# Designing a minibinder for CheW

The target is the chemotaxis protein CheW from Pseudomonadota: MLFMQFKIDDDRYVIEAKDIIEIVPFANLKRIPKAPPYVAGLLNYRGDTVPVIDVCFLMSEKLCEFKLSSRIALVNYKDDEGKLVCLGLLIEHLTETVRFDEKDFSNSGVALKDNPYLGKVVIDNNCIVQMVNIRKIIPEEAREILFNGSYSG

The starting design is a 92-residue minibinder: GTVTVRQIEANNVVAEYDGVEYDLQFVLLEDDNGPAFRVYLQDLTTGEYWRVNADDEAQELAAQIAADPEGEDADEDFAELFLLALADVESQ

Computed backbone of the complex, before any changes:
């Protein structure tokens, strides 16, 4: 399986490449007043507005810096009703794509209520690499702010 | 003009052309027809970027650079990929 790898504070993470629509440069975002601090803003993507999550802040409470390695991964996010919507993930250090076999992943044995997006792990060159679950990346309280209106009724 | 390569990494290269600094970004992603490189050119002064229509030649160059970014031919392969990308963007 093909994955996109990134690092936060030298910790390795991966997301499945099949969930990635596009990886665009770190572009200027429109700030959303009163949004949680891990909400980076809105991206104009081909005339559509796409909400962007600062993954660095979400996972480490440090904002992504504007760097040459910083990118926005546009992913298919599956909402609570199963509808696919576009979500931007701002990632500070995007290093490479990698291949892992699904069978090589195992449960981490650790589950915290505040990081439900952390998934299975694999060992690569004596380092732990952890999968991030896109479906769980947005805290529940932010979902209405980011995707309100499509679910009225 | 002349392409001056400044920095090469596995999935991006910074180059200067006609006094403008660019970042050429490429990453291997899955497409409907299997894995393919997605290629972007960004003007680092303005932040404006373009998706490059990467044909078979551009795909092969991206693969060669990604496989051996510190190789003997990497600077030449990158300069060629950069010029292909710039020509494509100018034709858009």
């Amino acid at each position: 399986m093909l994955f996109m790898q990134f690092k936060i504070d030298d910790d390795r993470y991966v997301i499945e490449a099949k969930d990635i629509i596009e990886i665009v440069p770190f572009a200027n975002l429109k700030r959303i007043p009163k949004a949680p601090p891990y909400v980076a803003g809105l991206l104009n993507y081909r005339g559509d507005t796409v909400p962007v999550i600062d993954v660095c802040f979400l996972m480490s409470e440090k904002l992504c810096e504007f760097k040459l390695s910083s990118r926005i991964a546009l992913v298919n996010y599956k909402d609570d009703e199963g509808k696919l919507v576009c979500l931007g993930l701002l990632i500070e250090h995007l290093t490479e794509t990698v291949r892992f076999d699904e069978k090589d992943f195992s449960n981490s044995g650790v589950a915290l209520k505040d990081n439900p997006y952390l998934g299975k792990v694999v060992i690569d060159n004596n380092c732990i690499v952890q999968m991030v679950n896109i479906r769980k990346i947005i805290p529940e309280e932010a979902r209405e702010i980011l995707f309100n209106g499509s679910y009225s009724g | 003009g002349t392409v001056t390569v400044r920095q090469i990494e596995a999935n991006n290269v910074v180059a200067e052309y006609d006094g403008v600094e660019y970042d050429l970004q490429f990453v291997l992603l899955e497409d409907d027809n299997g894995p393919a490189f997605r290629v972007y050119l960004q003007d680092l002064t303005t932040g404006e970027y373009w998706r490059v229509n990467a044909d078979d030649e551009a795909q092969e160059l991206a693969a060669q650079i990604a496989a051996d970014p510190e190789g003997e031919d990497a600077d030449e392969d990158f300069a060629e990929l950069f010029l292909l990308a710039l020509a494509d963007v100018e034709s858009q």

All structures and outcomes here are computed rather than measured in the lab.

1. The starting design has no reliably modelled position on CheW, so what its Arg38, on strand 4, touches is unknown. Does alanine in place of Arg38 improve or worsen binding? It is predicted to worsen it, and the starting design remains the current lead. The mutant cannot be placed reliably either, so there are no contacts to explain the loss.

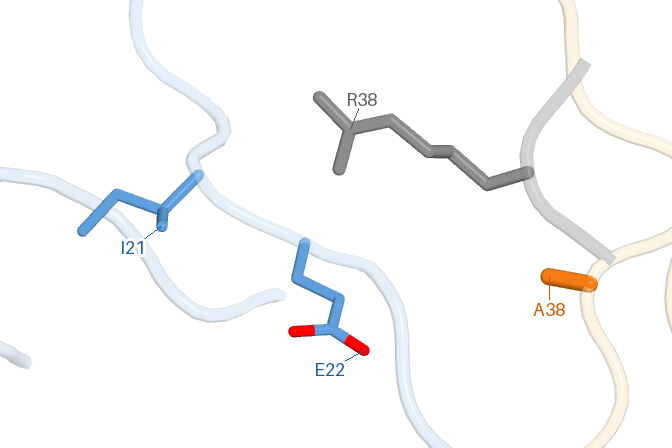
Alanine in place of binder Arg38 near CheW's Ile21 and Glu22, with the old side chain gray, the new one orange and target residues blue. Each close-up shows one of several predicted models, with close polar atoms joined by dashes; the text follows the consensus of the predictions, so the two can differ.

2. The binder's Val27, on strand 3, likewise has no known partners. Would a mutant with phenylalanine in place of Val27 beat the current lead? Most likely, yes, and by a wide predicted margin. The binder now takes up a well-defined position, with the ring against CheW's Met4, Ile23 and Arg71. The larger side chain probably covers this mostly hydrophobic patch more fully than valine can. This mutant becomes the current lead.

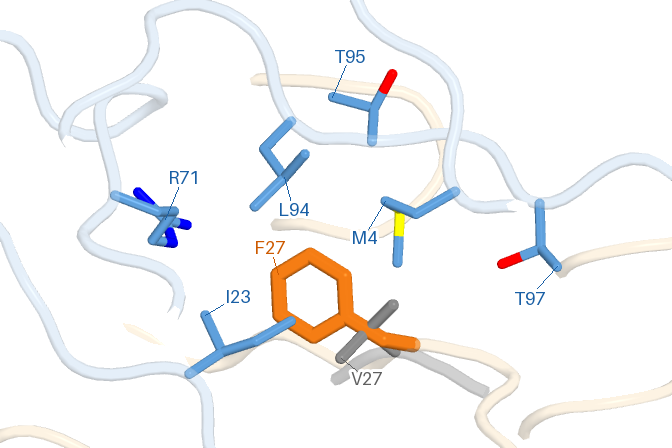
Phenylalanine in place of binder Val27, with CheW's Met4, Ile23 and Arg71.

3. Farther along strand 3, the binder's Glu30 rests against CheW's Lys18. Does isoleucine in place of Glu30 hurt binding? Yes, it is predicted to, and the mutation is dropped. Isoleucine touches the target's Leu2, Ala17 and Lys18, and binder Tyr49 gains a hydrogen bond to the backbone of CheW's Ile23. However, binder Glu9 loses its hydrogen bond to CheW's His93, and both it and binder Asn11 stop packing against the target's Thr95. Those losses, plus the removal of a negative charge beside a lysine, may outweigh the gains.

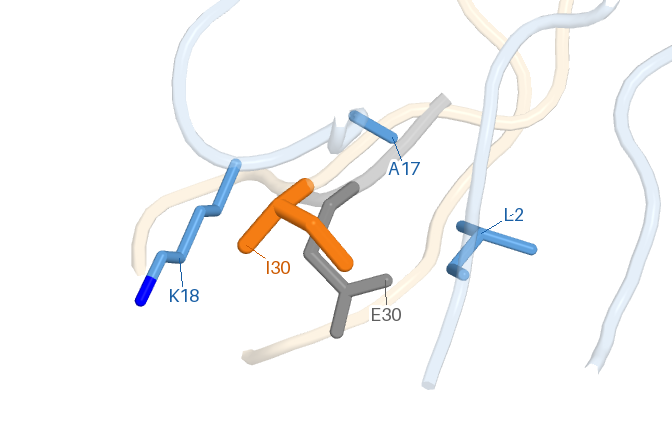
Isoleucine in place of binder Glu30, with CheW's Leu2, Ala17 and Lys18.

4. The binder's Phe27 meets CheW's Met4, Ile23 and Arg71, while binder Tyr49, on strand 5, covers the target's Val24 and Pro25. Do valine in place of Phe27 and serine in place of Tyr49 improve or worsen binding? They greatly worsen predicted binding, so neither is kept. Valine reaches Met4 and Ile23 but not Arg71, and serine only grazes Pro25. CheW's Ile23 also loses its contact with binder Leu29 and its backbone hydrogen bond with binder Tyr40. Undoing the helpful phenylalanine is a likely cause, though serine's share cannot be separated out.

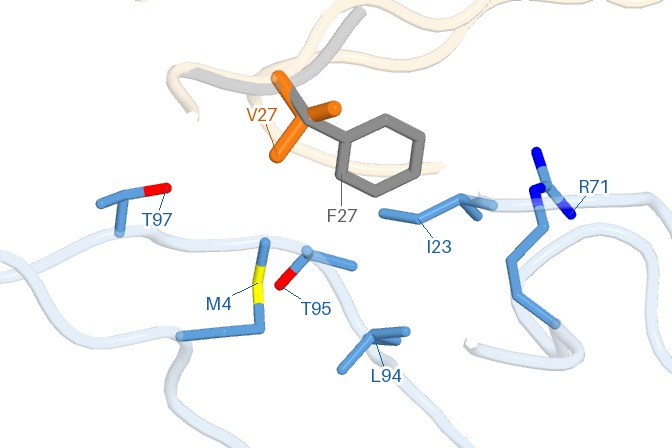
Valine in place of binder Phe27, with CheW's Met4, Ile23 and Arg71.

5. Would a mutant with asparagine in place of Tyr49, the binder's contact with CheW's Val24 and Pro25, beat the current lead? Probably not; they are predicted to be about even, and tyrosine stays. Asparagine keeps the contact with Pro25 and gives up Val24, which suggests that a large ring is not essential here.

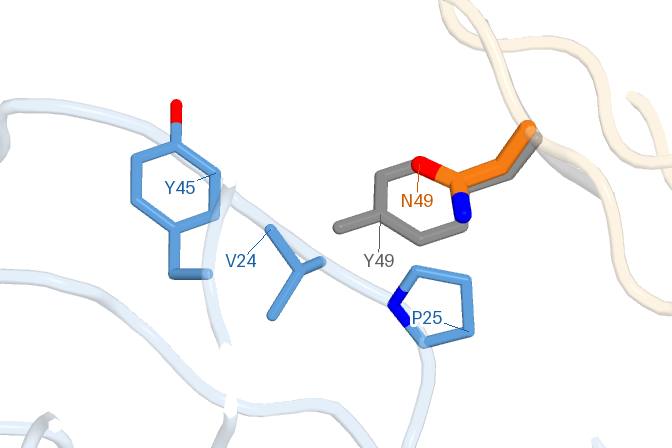
Asparagine in place of binder Tyr49, with CheW's Val24, Pro25 and Tyr45.

6. The binder's Leu29, on strand 3, nestles among CheW's Met4, Ile20 and Ile23, and binder Tyr49 lies over the target's Val24 and Pro25. Does phenylalanine in place of both Leu29 and Tyr49 hurt binding? Yes, predicted binding suffers badly, and the pair is discarded. The binder no longer has a dependable position on CheW. A ring may be too bulky for the space leucine fills, but without contacts to inspect, neither mutation can be singled out.

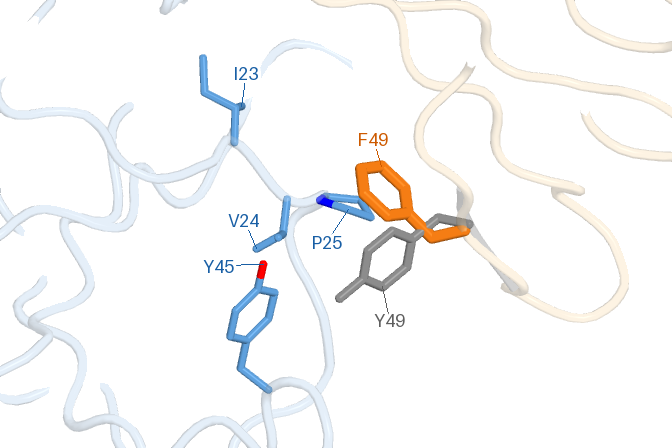
Phenylalanine in place of binder Tyr49, with the mutant laid onto the earlier design's pose beside CheW's Ile23, Val24 and Pro25.

7. On strand 2, the binder's Asn12 hydrogen-bonds to CheW's Arg71. Does glutamine in place of Asn12 improve or worsen binding? It is predicted to improve it, making this mutant the current lead. Glutamine bonds to the backbone of the target's Leu68 instead, while binder Gln25 stops packing against Arg71. The extra methylene plausibly lets the amide reach a backbone partner, which is less mobile than an arginine side chain.

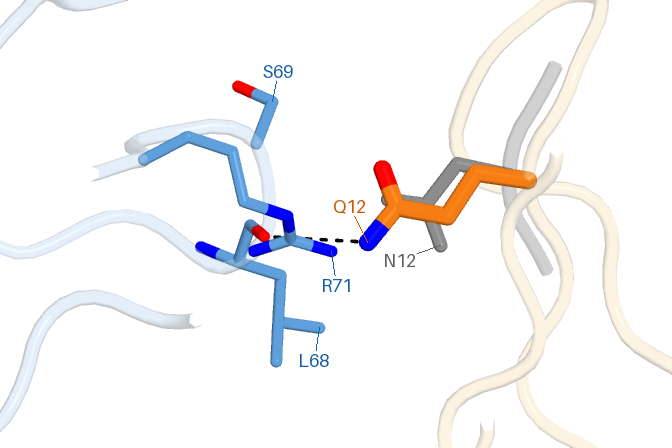
Glutamine in place of binder Asn12, with CheW's Leu68, Ser69 and Arg71.

8. On strand 3, binder Gln25 hydrogen-bonds to CheW's Arg71, and binder Phe27 now touches the target's Met4 and Ile23. Would tyrosine in place of Gln25, with leucine in place of Phe27, beat the current lead? Probably not; the mutant is predicted to fall short and is set aside. Tyrosine leans on Arg71 and bonds to the backbone of Ile23, while leucine reaches only Met4. Binder Glu9 also slips off CheW's Thr95. Thinner coverage of the hydrophobic patch or the lost bond to Arg71 could be responsible.

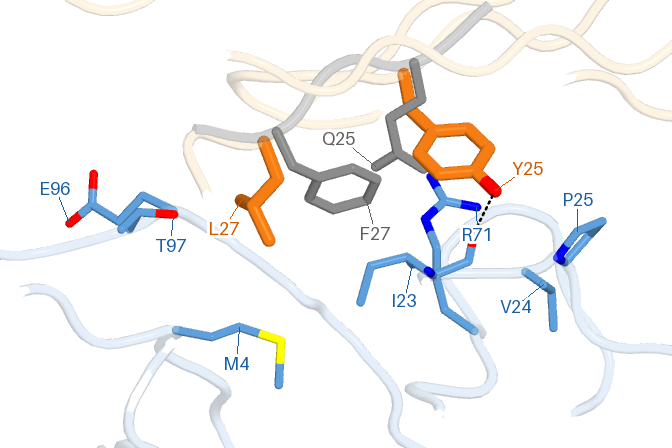
Leucine in place of binder Phe27 and tyrosine in place of binder Gln25, with CheW's Met4, Ile23 and Arg71.

9. The binder's loop residue Asn11 touches CheW's Thr95 and bonds to its backbone, while binder Tyr49 covers the target's Val24 and Pro25. Do serine in place of Asn11 and valine in place of Tyr49 hurt binding? Yes, the predicted loss is large, and neither is kept. The binder sits differently on CheW. Serine merely brushes the target's Leu68, and valine meets CheW's Leu43 and Tyr45 while forming backbone-to-backbone hydrogen bonds with its Asn44 and Arg46. Shortening both side chains may remove support for the earlier arrangement.

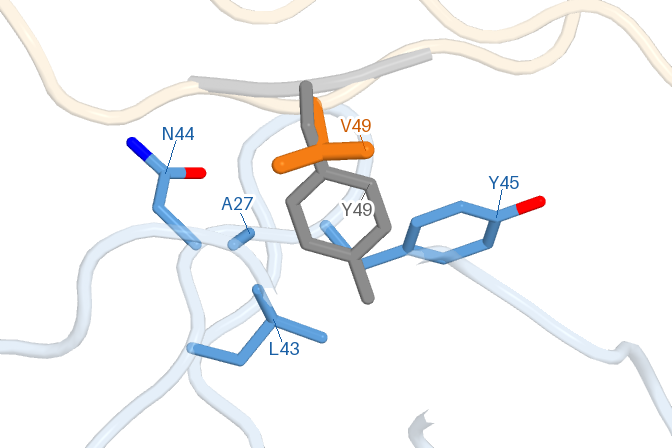
Valine in place of binder Tyr49, with the old binder laid onto the new pose beside CheW's Leu43, Asn44 and Tyr45.

10. The binder's Ala10, in a loop, makes no lasting contact with CheW, and binder Gln25 hydrogen-bonds to the target's Arg71. Does serine in place of both Ala10 and Gln25 improve or worsen binding? It improves predicted binding, and both mutations join the current lead. Ser10 just skims CheW's Thr95, Ser25 keeps the bond to Arg71, and binder Phe27 regains its contact with that arginine. A shorter hydrogen-bonding partner may let the arginine settle against the ring, though either serine could account for the gain.

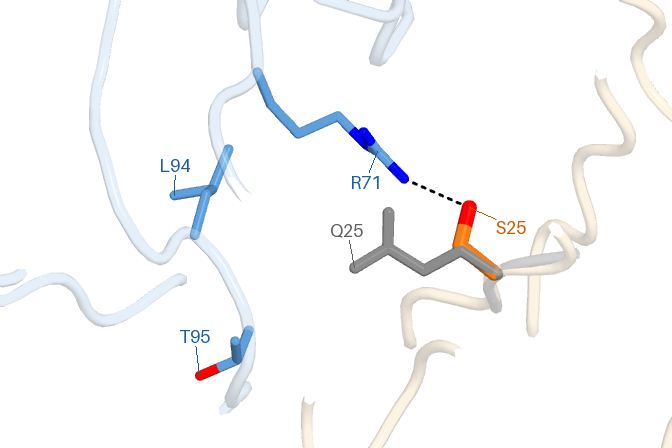
Serine in place of binder Gln25, with CheW's Arg71, Leu94 and Thr95.

11. On strand 4, the binder's Gln42 lies against CheW's Pro25. Would lysine in place of Gln42 beat the current lead? Probably not; it is expected to bind less well, so glutamine stays. Lysine still touches Pro25 and adds a hydrogen bond to the backbone of the target's Phe26, and binder Glu9 gains one to CheW's Ser69. These contacts do not explain the decline.

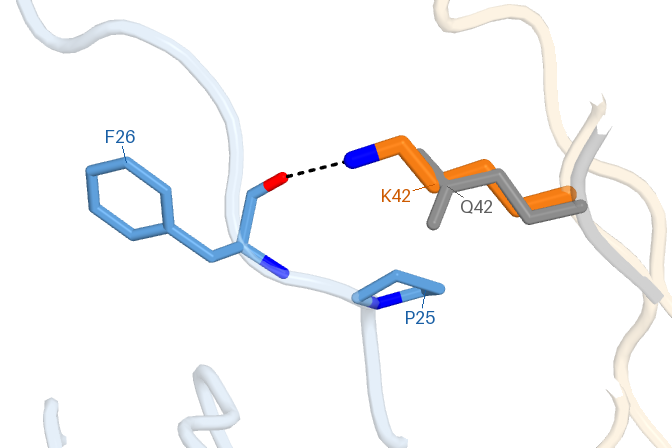
Lysine in place of binder Gln42, with CheW's Pro25 and Phe26.

12. The binder's Thr2 sits in a loop near the start of the chain, with no consistent partner on CheW. Does glutamate in place of Thr2 hurt binding? No, predicted binding is essentially unchanged, and the current lead stands. Glutamate finds no partner either, which probably explains why the added charge matters so little.

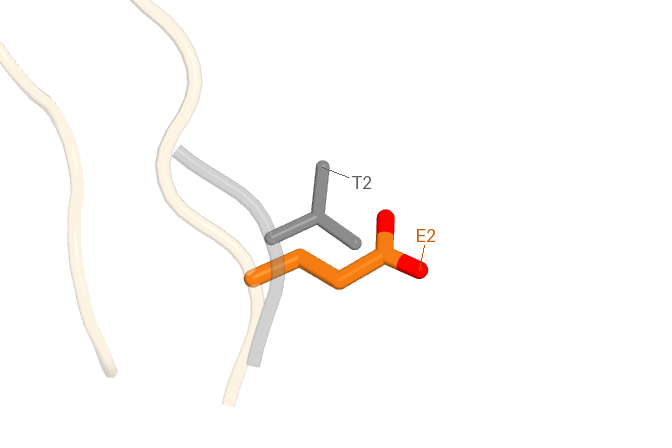
Glutamate in place of binder Thr2, with no CheW residue close enough to be drawn.

13. On strand 1, the binder's Glu9 touches CheW's Ser69 and Thr95 and hydrogen-bonds to the target's His93. Does arginine in place of Glu9 improve or worsen binding? It is predicted to worsen it, so glutamate remains. Arginine retains only the Ser69 contact, although binder Glu30 picks up CheW's Leu2. Arginine's side chain cannot accept a hydrogen bond as glutamate's can, and losing His93 and Thr95 is the likely cost.

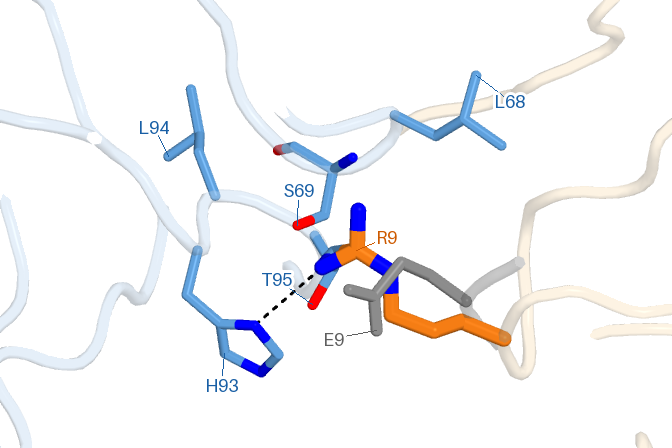
Arginine in place of binder Glu9, with CheW's Ser69, His93 and Thr95.

14. In the current lead, Tyr49 covers CheW's Val24 and Pro25 and also bonds to the backbone of the target's Ile23. Would tryptophan in place of Tyr49 do better? Probably not; the two are about level in predicted binding, and tyrosine is retained. The larger ring spans CheW's Glu22, Val24, Pro25 and Tyr45, but the backbone bond disappears, as does binder Arg38's salt bridge to Glu22. The gains and losses may cancel.

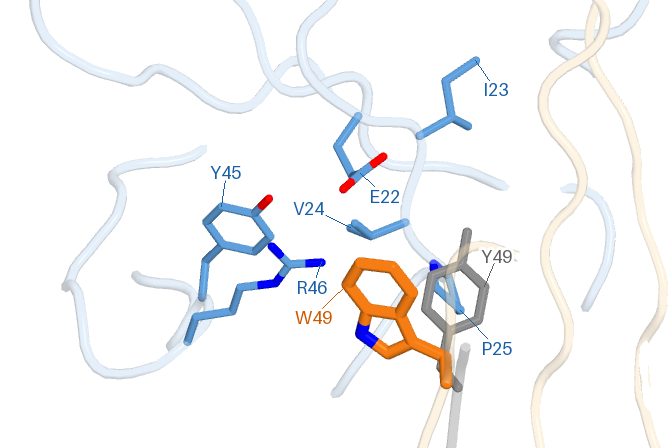
Tryptophan in place of binder Tyr49, with CheW's Glu22, Val24, Pro25 and Tyr45.

15. Does histidine in place of Tyr49, the binder's link to CheW's Ile23 backbone, Val24 and Pro25, hurt binding? No, computed binding is much the same, and the current lead is unchanged. Histidine covers Val24 and Pro25 without making the hydrogen bond, so that bond appears to contribute little.

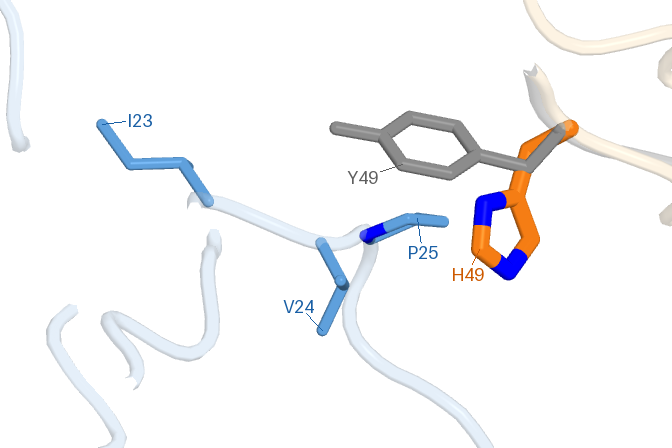
Histidine in place of binder Tyr49, with CheW's Ile23, Val24 and Pro25.

16. Binder Glu30 rests against CheW's Lys18. Binder Tyr40, on strand 4, lies against the target's Glu22 and Ile23, hydrogen-bonding to the former and to the latter's backbone. Would leucine in place of Glu30, with arginine in place of Tyr40, beat the current lead? Probably not; predicted binding is weaker, and the pair is dropped. Leucine touches CheW's Leu2, Ala17 and Lys18. Arginine forms a salt bridge with Glu22 but leaves Ile23, while binder Arg38 loses its own bridge to Glu22 and binder Arg51 comes close to the target's Arg46. Crowded positive charges, the missing tyrosine contacts and the loss of an acid beside Lys18 could all contribute.

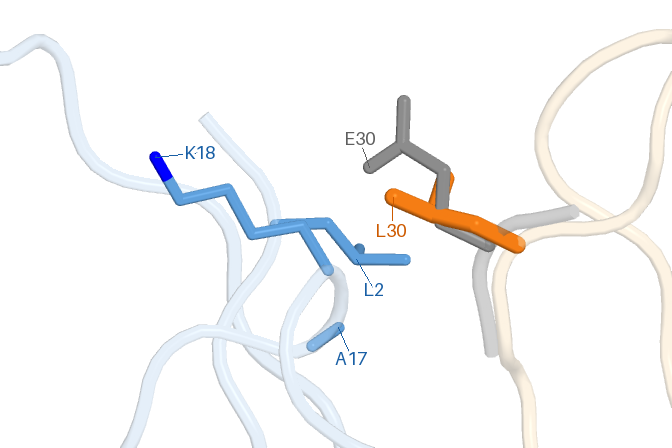
Leucine in place of binder Glu30, with CheW's Leu2, Ala17 and Lys18.

The best design overall is mutant 10, which carries serine in place of Ala10, glutamine in place of Asn12, serine in place of Gln25 and phenylalanine in place of Val27. Its interface is modelled with confidence, and it is predicted to bind far better than the starting design.

Its sequence is: GTVTVRQIESNQVVAEYDGVEYDLSFFLLEDDNGPAFRVYLQDLTTGEYWRVNADDEAQELAAQIAADPEGEDADEDFAELFLLALADVESQ

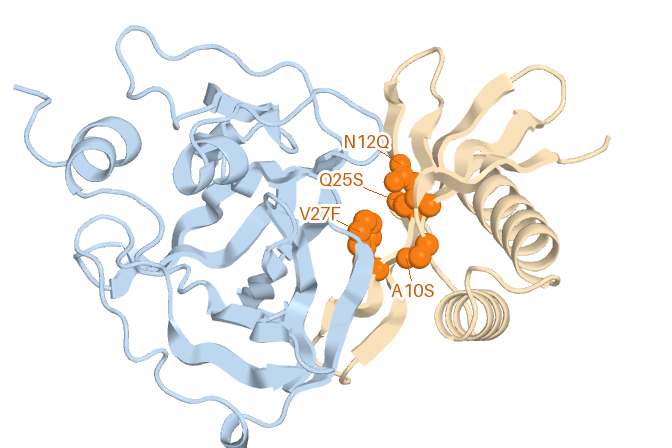
The whole final complex, with CheW pale blue, the binder pale orange and the side chains that differ from the start as orange spheres.

The predictions favor a hydrophobic center on the binder's strand 3. Phenylalanine at position 27, against CheW's Met4, Ile23 and Arg71, gives the clearest gain. Beside it, binder Leu28 meets the target's Leu2 and Thr97, and binder Leu29 meets the target's Ile20 and Ile23.

Around that center, they favor polar side chains of suitable length and charge: binder Glu9 for CheW's His93, binder Gln12 for the backbone of CheW's Leu68, and binder Glu30 beside CheW's Lys18. Binder Ser25, bonded to the target's Arg71, is favored in combination with binder Ser10. The best design also surrounds CheW's Glu22 with the binder's Arg38, Tyr40 and Arg51. Binder position 49 is more forgiving, since tyrosine, asparagine, histidine and tryptophan all touch the target's Pro25 and fare similarly.

On the binder, the predictions argue against arginine at 9, valine at 27, isoleucine at 30, alanine at 38 and lysine at 42. Shrinking Asn11, enlarging Leu29, putting leucine at 27 or 30, and replacing Tyr40 with arginine also look risky, though each is seen only alongside another mutation. Several mutants gain contacts yet lose predicted binding, so any new contact is best weighed against what changes across the rest of the interface.